Designing a minibinder against a Micromonospora CdiI immunity protein

Target sequence: MPFETLTYLAQWFHQDYDLLAPTPADLVRDFLATEEPQTVEELRRDLDQLAATDPTEEEVRALWLDHARSSYDPVQHGSSYLEWIRQIREIVAAGS

Starting binder sequence: SEEEEEAEELIEEIEEILEEEEDLTDEEAELLKRIRRLLRYVIDMIRSGFFRLYLRVIIRKMRRKLRKLRRAVRRRRQ

Folding the sequences together gives this model.
């Protein structure tokens, strides 16, 4: 299954995800600080692979909301799906 | 699994508090219900065969929040 680890990350954006971290970016940071190096590397590869497809907003939306069933919609919080993926990639790069 | 059992125990503790504590604020009761909902989601993830280390962190965070809430309730009753 492509994007397995990105999907796993997205699943933790449950409707009560603010109980896990103060912001979506903080949740990503907490996930990275906790998971095994292999899982973090898998996430990095998923993100790089997704970016290489040059996805549309709708393709990322479908992955993040429909496939992964995330309850965090970046568009409703003043961002975009592409901006959110770029932000996750930046956070992963900064933690490496 | 140990994680599933721990999450179930926390849910039972929450249910007892919601049922028995007469002095819960609306905010405290809502927080307990939200913690319970997230723990049920954790159990669903475990039962689906999906387990990675972050799941343990979620359980630990929820236990910590529950302990903090219980301490606040106890202080108020003194």
């Amino acid at each position: 299954m492509p994007f397995e680890t990105l999907t796993y990350l997205a699943q933790w954006f449950h409707q009560d995800y603010d109980l896990l971290a103060p912001t979506p970016a903080d949740l990503v940071r907490d996930f990275l600080a906790t998971e095994e190096p292999q899982t973090v590397e898998e996430l990095r590869r998923d993100l790089d692979q997704l970016a290489a497809t040059d996805p549309t907003e709708e393709e990322v939306r479908a992955l993040w909301l429909d496939h992964a069933r995330s309850s965090y919609d970046p568009v409703q919080h003043g961002s975009s799906y592409l901006e959110w993926i770029r932000q996750i990639r930046e956070i992963v790069a900064a933690g490496s | 699994s140990e994680e599933e059992e721990e999450a179930e125990e926390l849910i039972e503790e929450i249910e007892e508090i919601l049922e028995e504590e007469e002095d819960l604020t609306d905010e405290e009761a809502e927080l307990l219900k939200r913690i319970r909902r997230l723990l049920r989601y954790v159990i669903d993830m475990i039962r689906s065969g999906f387990f990675r280390l972050y799941l343990r962190v979620i359980i630990r965070k929820m236990r910590r929040k529950l302990r903090k809430l219980r301490r606040a309730v106890r202080r108020r009753r003194q």

The target is a CdiI immunity protein domain-containing protein, or possibly one domain of it. Its site combines aromatic and aliphatic residues (Tyr8, Trp12, Leu19, Leu20, Leu27, Phe31) with acidic ones (Asp16, Asp18, Asp30, Glu35, Glu36, Glu42). The binder meets it with helix 2, helix 3 and the loop between them.

Every structure and outcome here is computed, and none is measured. Each mutant is made from, and compared with, the best binder so far, called the working design.

1. Problem: What happens when the binder takes p.Arg34Leu in helix 2, with p.Tyr54Ile and p.Met62Trp in helix 3? Solution: Predicted affinity falls sharply, and the mutant cannot be placed reliably. Arg34 had formed salt bridges with target Asp16 and Asp18, Tyr54 had nestled among target Trp12, Leu27 and Phe31, and Met62 had touched target Leu19. Lost charge, a lost ring or added bulk could each be responsible.

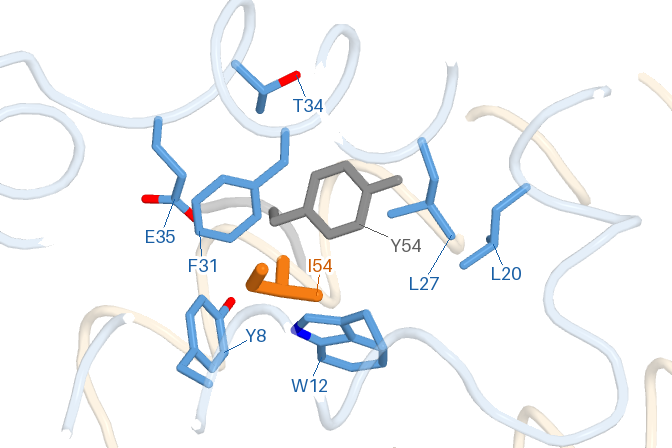
The p.Tyr54Ile mutation is laid onto the earlier pose near target Trp12, Leu27 and Phe31, with the old side chain gray, the new one orange and target residues blue. Dashes in these pictures mark polar contacts in a single prediction; some don't hold up in repeat predictions, and the text doesn't count them.

2. Problem: What does p.Met45Ile do in helix 2? Solution: Predicted binding is essentially unchanged. Methionine reaches target Tyr8, Gln11 and Trp12, whereas the shorter, branched isoleucine reaches only Trp12. Binder Phe50 gains a contact with target Glu4, perhaps compensating. The working design keeps Met45.

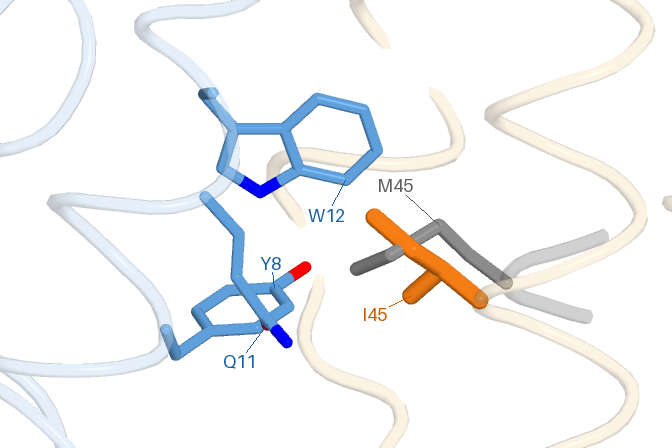
The p.Met45Ile mutation is shown with target Tyr8, Gln11 and Trp12.

3. Problem: How does the binder fare with p.Arg37Ile in helix 2 and p.Leu55Met in helix 3? Solution: Predicted binding is much weaker. Arg37 had touched target Gln15 and paired with Asp16, while Leu55 had rested on target Trp12. Neither replacement holds a lasting contact. The binder shifts, and its Tyr41 loses a hydrogen bond to the target Gln11 backbone. Either original residue may help hold the pose.

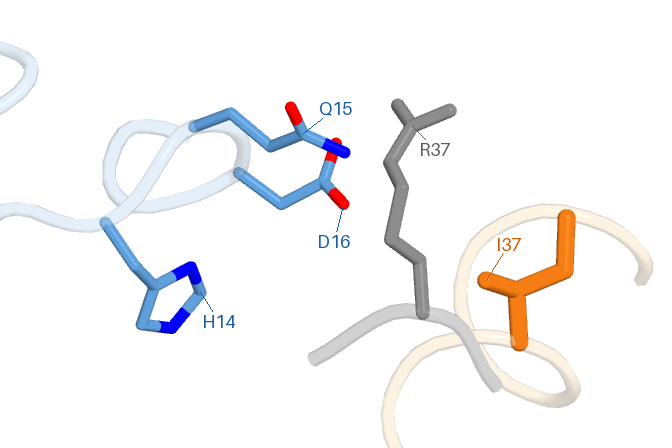
The p.Arg37Ile mutation appears beside target His14, Gln15 and Asp16.

4. Problem: What is the effect of p.Ser48Ala in helix 2? Solution: It is predicted to boost binding, and this mutant becomes the working design. Neither serine nor alanine touches the target consistently, so contacts do not explain the gain. Alanine favors helices and may steady the binder's fold.

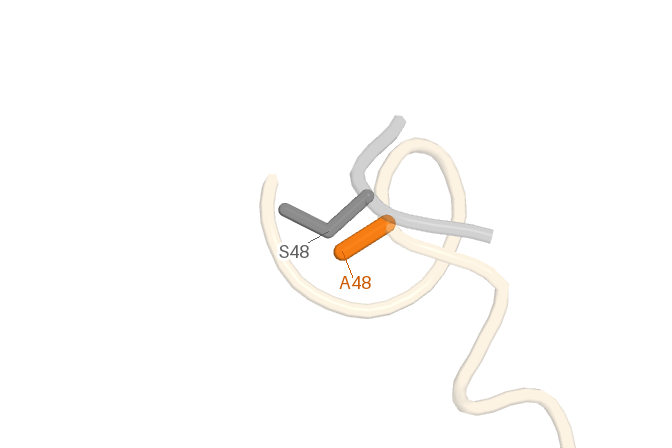
The p.Ser48Ala mutation is shown with no target residue near enough to draw.

5. Problem: What follows from p.Tyr54Phe and p.Val57Ala, both in helix 3? Solution: Predicted affinity rises, and both are carried forward. Phe54 keeps tyrosine's contacts with target Trp12, Leu27, Asp30, Phe31 and Glu35, including the backbone hydrogen bond to Glu35, and also reaches Thr34. Ala57 only grazes that threonine, which valine had leaned on, while binder Leu53 settles against target Glu35. The smaller neighbor may give the ring room, but neither mutation can be credited alone.

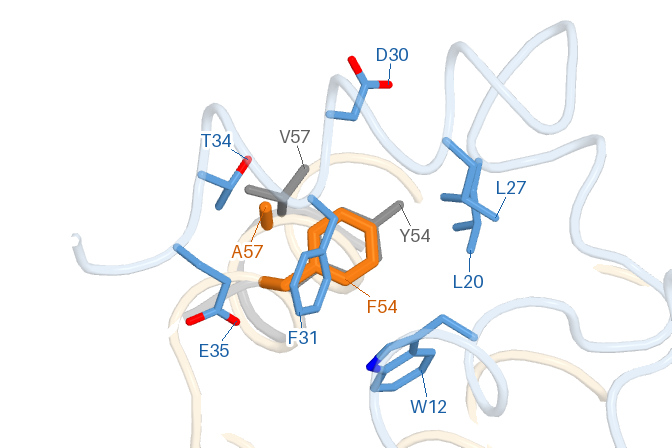
The p.Tyr54Phe and p.Val57Ala mutations are drawn with target Trp12, Leu27, Phe31 and Thr34.

6. Problem: What results from p.Arg34His in helix 2 with p.Lys61Ser in helix 3? Solution: Predicted binding is greatly reduced, with no dependable binding arrangement. Arg34 had paired with target Asp16 and Asp18. Lys61 had paired with target Asp30 and hydrogen-bonded to the Leu20 backbone. Histidine is mostly neutral and serine is short, so both probably serve this acidic surface poorly.

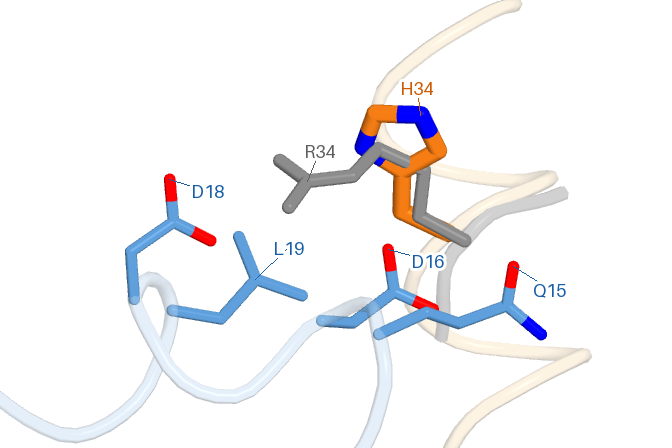
The p.Arg34His mutation is shown near target Asp16, Asp18 and Leu19.

7. Problem: How do p.Phe50Tyr in the loop and p.Leu53Ala and p.Met62Phe in helix 3 act together? Solution: Predicted affinity holds about level. Tyr50 still meets target Tyr8. Ala53 touches target Glu35 but gives up leucine's backbone hydrogen bond to it and the contact with Glu36. Phe62 extends from target Leu19 to Leu20, while binder Tyr41, Met45 and Lys61 shed contacts. Gains and losses may cancel, and nothing is kept.

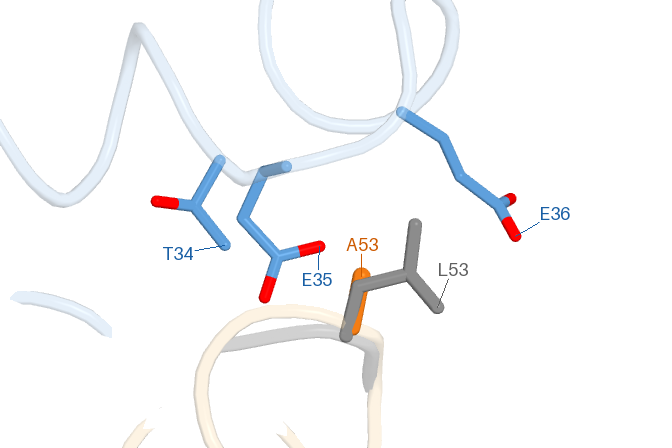
The p.Leu53Ala mutation appears with target Thr34, Glu35 and Glu36.

8. Problem: What do p.Phe54His and p.Lys65Asn do in helix 3? Solution: They are predicted to diminish binding severely. His54 lies against target Tyr8 and Trp12, with a backbone hydrogen bond to Tyr8, but abandons phenylalanine's other partners, including Leu27 and Phe31. Asn65 loses lysine's contact with target Leu19, and helix 2 loses contacts too. A smaller, polar ring probably suits the hydrophobic pocket badly, though Asn65 may share the blame.

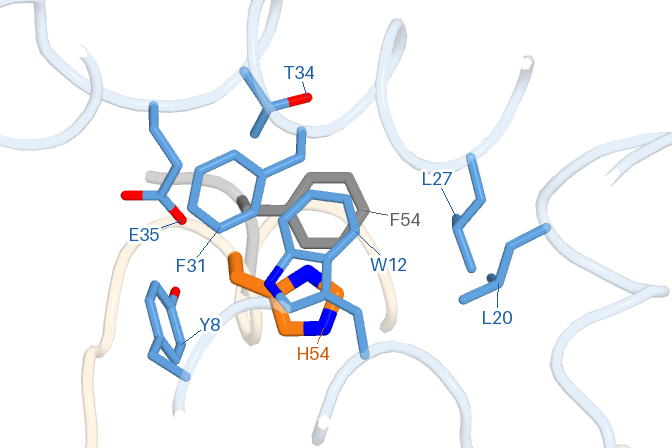
The p.Phe54His mutation is shown among target Tyr8, Trp12, Leu27 and Phe31.

9. Problem: What comes of p.Tyr41Leu in helix 2? Solution: Predicted binding is weaker. Leucine still touches target Trp12 and His14, but loses tyrosine's contact with Gln11 and the hydrogen bond to its backbone. Hydrophobic bulk alone apparently cannot replace a long ring tipped with a hydroxyl.

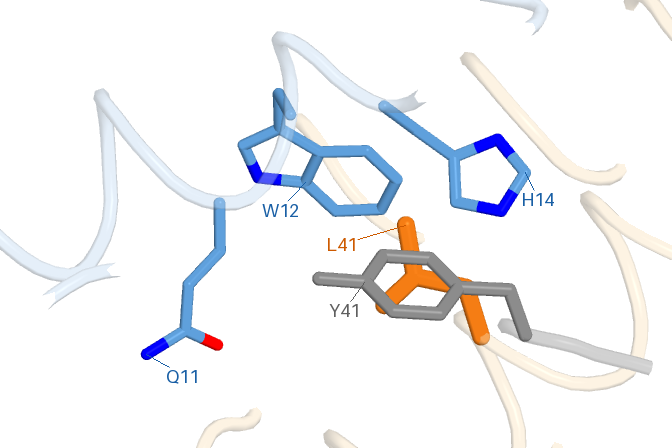
The p.Tyr41Leu mutation is drawn beside target Gln11, Trp12 and His14.

10. Problem: How does binding respond to p.Arg34Met in helix 2 and p.Arg52Leu in the loop? Solution: Predicted affinity falls steeply. Met34 still lies along target Asp16 and Leu19 but cannot form salt bridges. Leu52 touches target Tyr8 and Glu35, without arginine's hydrogen bond to Thr39 or salt bridge to Glu42. Both stay in contact, which suggests that the missing polar interactions matter at one or both positions.

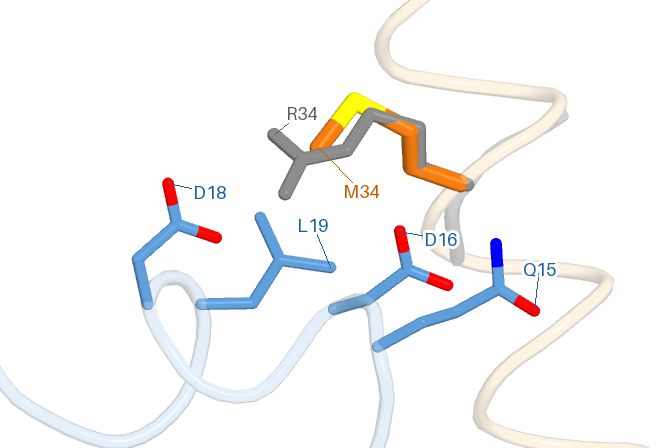
The p.Arg34Met mutation appears near target Asp16, Asp18 and Leu19.

11. Problem: What happens with p.Val42Leu in helix 2, p.Phe50Arg in the loop and p.Phe54Arg in helix 3? Solution: Predicted binding is far weaker. Leu42 loses valine's contact with target Trp12, and Arg50 merely brushes target Tyr8, where phenylalanine had rested, and Gln11. Arg54 gains a salt bridge to target Asp30 but leaves Leu27, Phe31 and Glu35. Binder Tyr41 and Met45 also come away from target Trp12. The new ion pair seems a poor trade for so much hydrophobic contact.

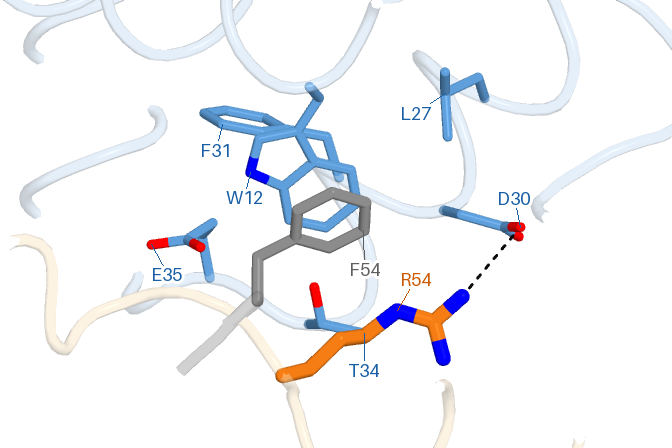
The p.Phe54Arg mutation is shown with target Trp12, Leu27, Asp30 and Phe31.

12. Problem: What is the effect of p.Leu53Gly and p.Leu55Pro at the start of helix 3? Solution: Predicted binding is about the same. Gly53 loses leucine's side-chain contacts with target Glu35 and Glu36 but keeps the backbone hydrogen bond to Glu35. Pro55, like leucine, touches target Trp12. Proline is often tolerated in a helix's first turn, which may explain the mild response. Neither is adopted.

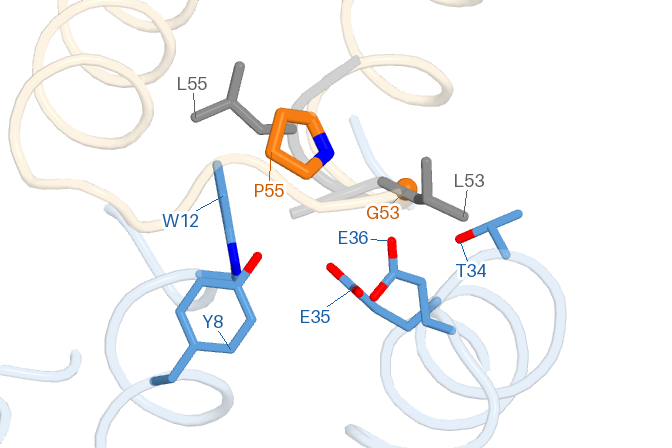
The p.Leu53Gly and p.Leu55Pro mutations appear with target Trp12, Glu35 and Glu36.

13. Problem: How does the binder do with p.Arg40Asn in helix 2, plus p.Ile58Val and p.Lys68Asp in helix 3? Solution: Predicted binding is improved, and all three enter the working design. Val58 keeps isoleucine's contacts with target Trp12 and Leu20, while positions 40 and 68 have no regular target partner before or after. Binder Arg52 gains a backbone hydrogen bond to target Tyr8. However, binder Lys61 loses its salt bridge to target Asp30, and binder Tyr41 and Met45 lose contacts. These changes do not clearly explain the gain.

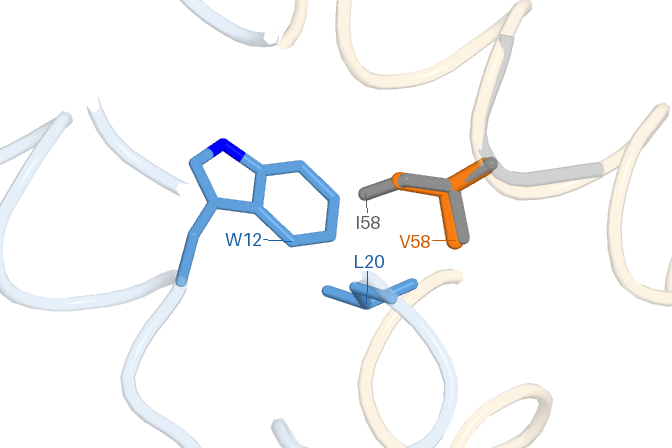
The p.Ile58Val mutation is drawn with target Trp12 and Leu20.

14. Problem: What follows from p.Arg34Ile and p.Tyr41Leu in helix 2, with p.Phe54Asn in helix 3? Solution: Predicted affinity falls drastically, and no trustworthy complex emerges. The mutations remove the charge facing target Asp16 and Asp18, the hydroxyl bonded to target Gln11 and the ring beside target Phe31. Leu41 was already unfavorable alone, and the other two probably add to the damage.

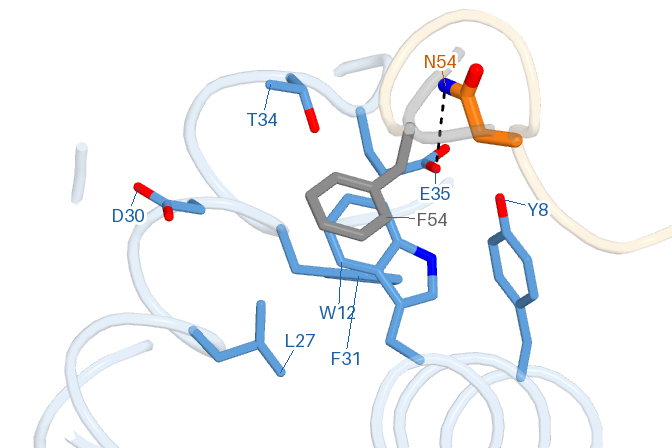
The p.Phe54Asn mutation is shown among target Trp12, Leu27 and Phe31.

15. Problem: What does p.Arg52Gly do in the loop? Solution: Predicted binding is nearly unchanged, and Arg52 stays. Glycine gives up the hydrogen bonds to target Tyr8 and Thr39 and the salt bridge to Glu42, only skimming Tyr8 and Glu35. Binder Phe50 newly touches target Gln11. Arginine's bonds here seem dispensable, which points toward position 34 as the main cause in mutant 10, although leucine and glycine need not behave alike.

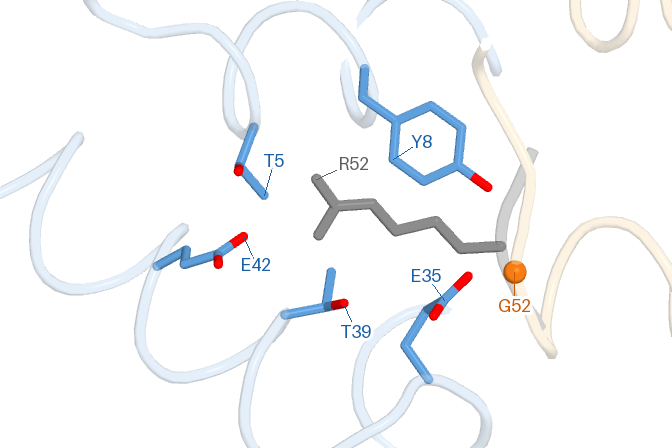
The p.Arg52Gly mutation appears with target Tyr8, Glu35, Thr39 and Glu42.

16. Problem: What results from p.Tyr41Ile in helix 2? Solution: It is predicted to diminish binding. Isoleucine retains target His14 but loses Gln11 and the hydrogen bond to its backbone, and binder Arg52 loses its bond to target Tyr8. As with leucine, the likely cause is the loss of tyrosine's reach and hydroxyl.

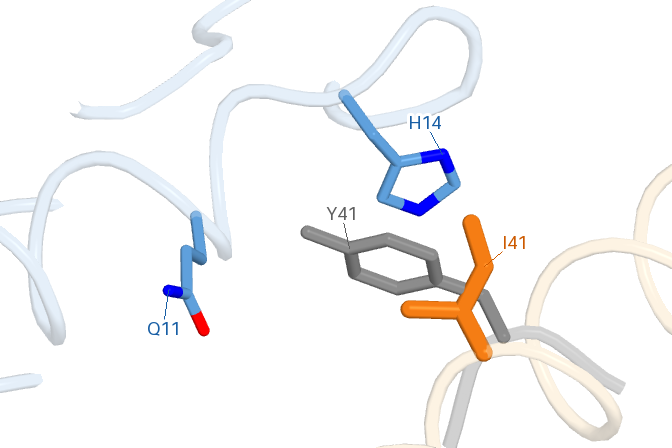
The p.Tyr41Ile mutation is drawn beside target Gln11 and His14.

17. Problem: How do p.Phe50Ile in the loop and p.Leu53Ser in helix 3 affect binding? Solution: Predicted affinity hardly moves, and neither is retained. Ile50 takes over the contact with target Tyr8. Ser53 touches target Glu35 but loses Glu36 and the backbone hydrogen bond, and binder Arg52 loses its bond to target Tyr8. Position 50 apparently needs no ring, and position 53 again seems permissive.

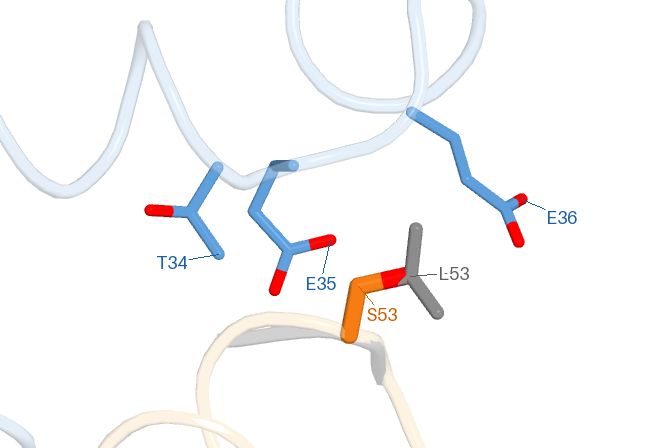
The p.Leu53Ser mutation is shown near target Thr34, Glu35 and Glu36.

18. Problem: What comes of p.Leu38Ile in helix 2, with p.Leu53Glu and p.Phe54Tyr in helix 3? Solution: Predicted binding is comparable, so the working design stands. Ile38 keeps target Leu19 and trades His14 and Leu20 for Asp16, while binder Leu31 also reaches Leu19. Glu53 preserves the backbone hydrogen bond to target Glu35 but brings a like charge near Glu36. Tyr54 reproduces phenylalanine's contacts, suggesting that the pocket accepts either ring.

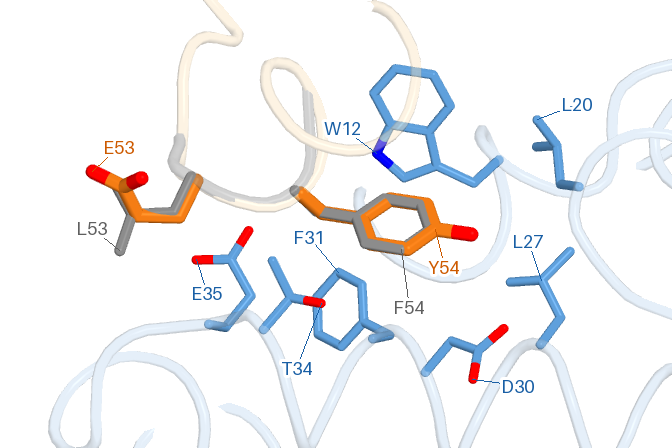
The p.Phe54Tyr and p.Leu53Glu mutations appear with target Trp12, Phe31, Glu35 and Glu36.

The best design overall is mutant 13, carrying p.Arg40Asn, p.Ser48Ala, p.Tyr54Phe, p.Val57Ala, p.Ile58Val and p.Lys68Asp. Its predicted binding is much stronger than the starting binder's, and its interface is modelled with confidence.

Final binder sequence: SEEEEEAEELIEEIEEILEEEEDLTDEEAELLKRIRRLLNYVIDMIRAGFFRLFLRAVIRKMRRKLRDLRRAVRRRRQ

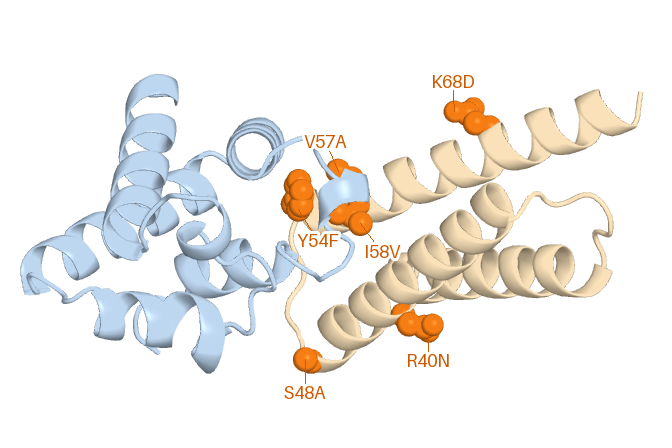
The whole final complex shows the target in pale blue, the binder in pale orange and side chains that differ from the start as orange spheres.

The predictions favor phenylalanine or tyrosine at binder position 54, among target Trp12, Leu27 and Phe31. They also favor Arg34 and Arg37 facing the acidic patch at target Asp16 and Asp18. That evidence comes from combined mutations, whereas single mutations support Tyr41, which hydrogen-bonds to the target Gln11 backbone.

Around these, the modelled interface uses nonpolar side chains at binder positions 38, 42, 45, 55, 58 and 62 to cover target Trp12, Leu19 and Leu20. Alanine is favored at binder position 48, and positions 50, 52 and 53 allow considerable variety. The predictions argue against removing the charge at binder positions 34 or 37, putting an aliphatic residue at 41, or replacing the ring at 54 with a smaller or charged side chain.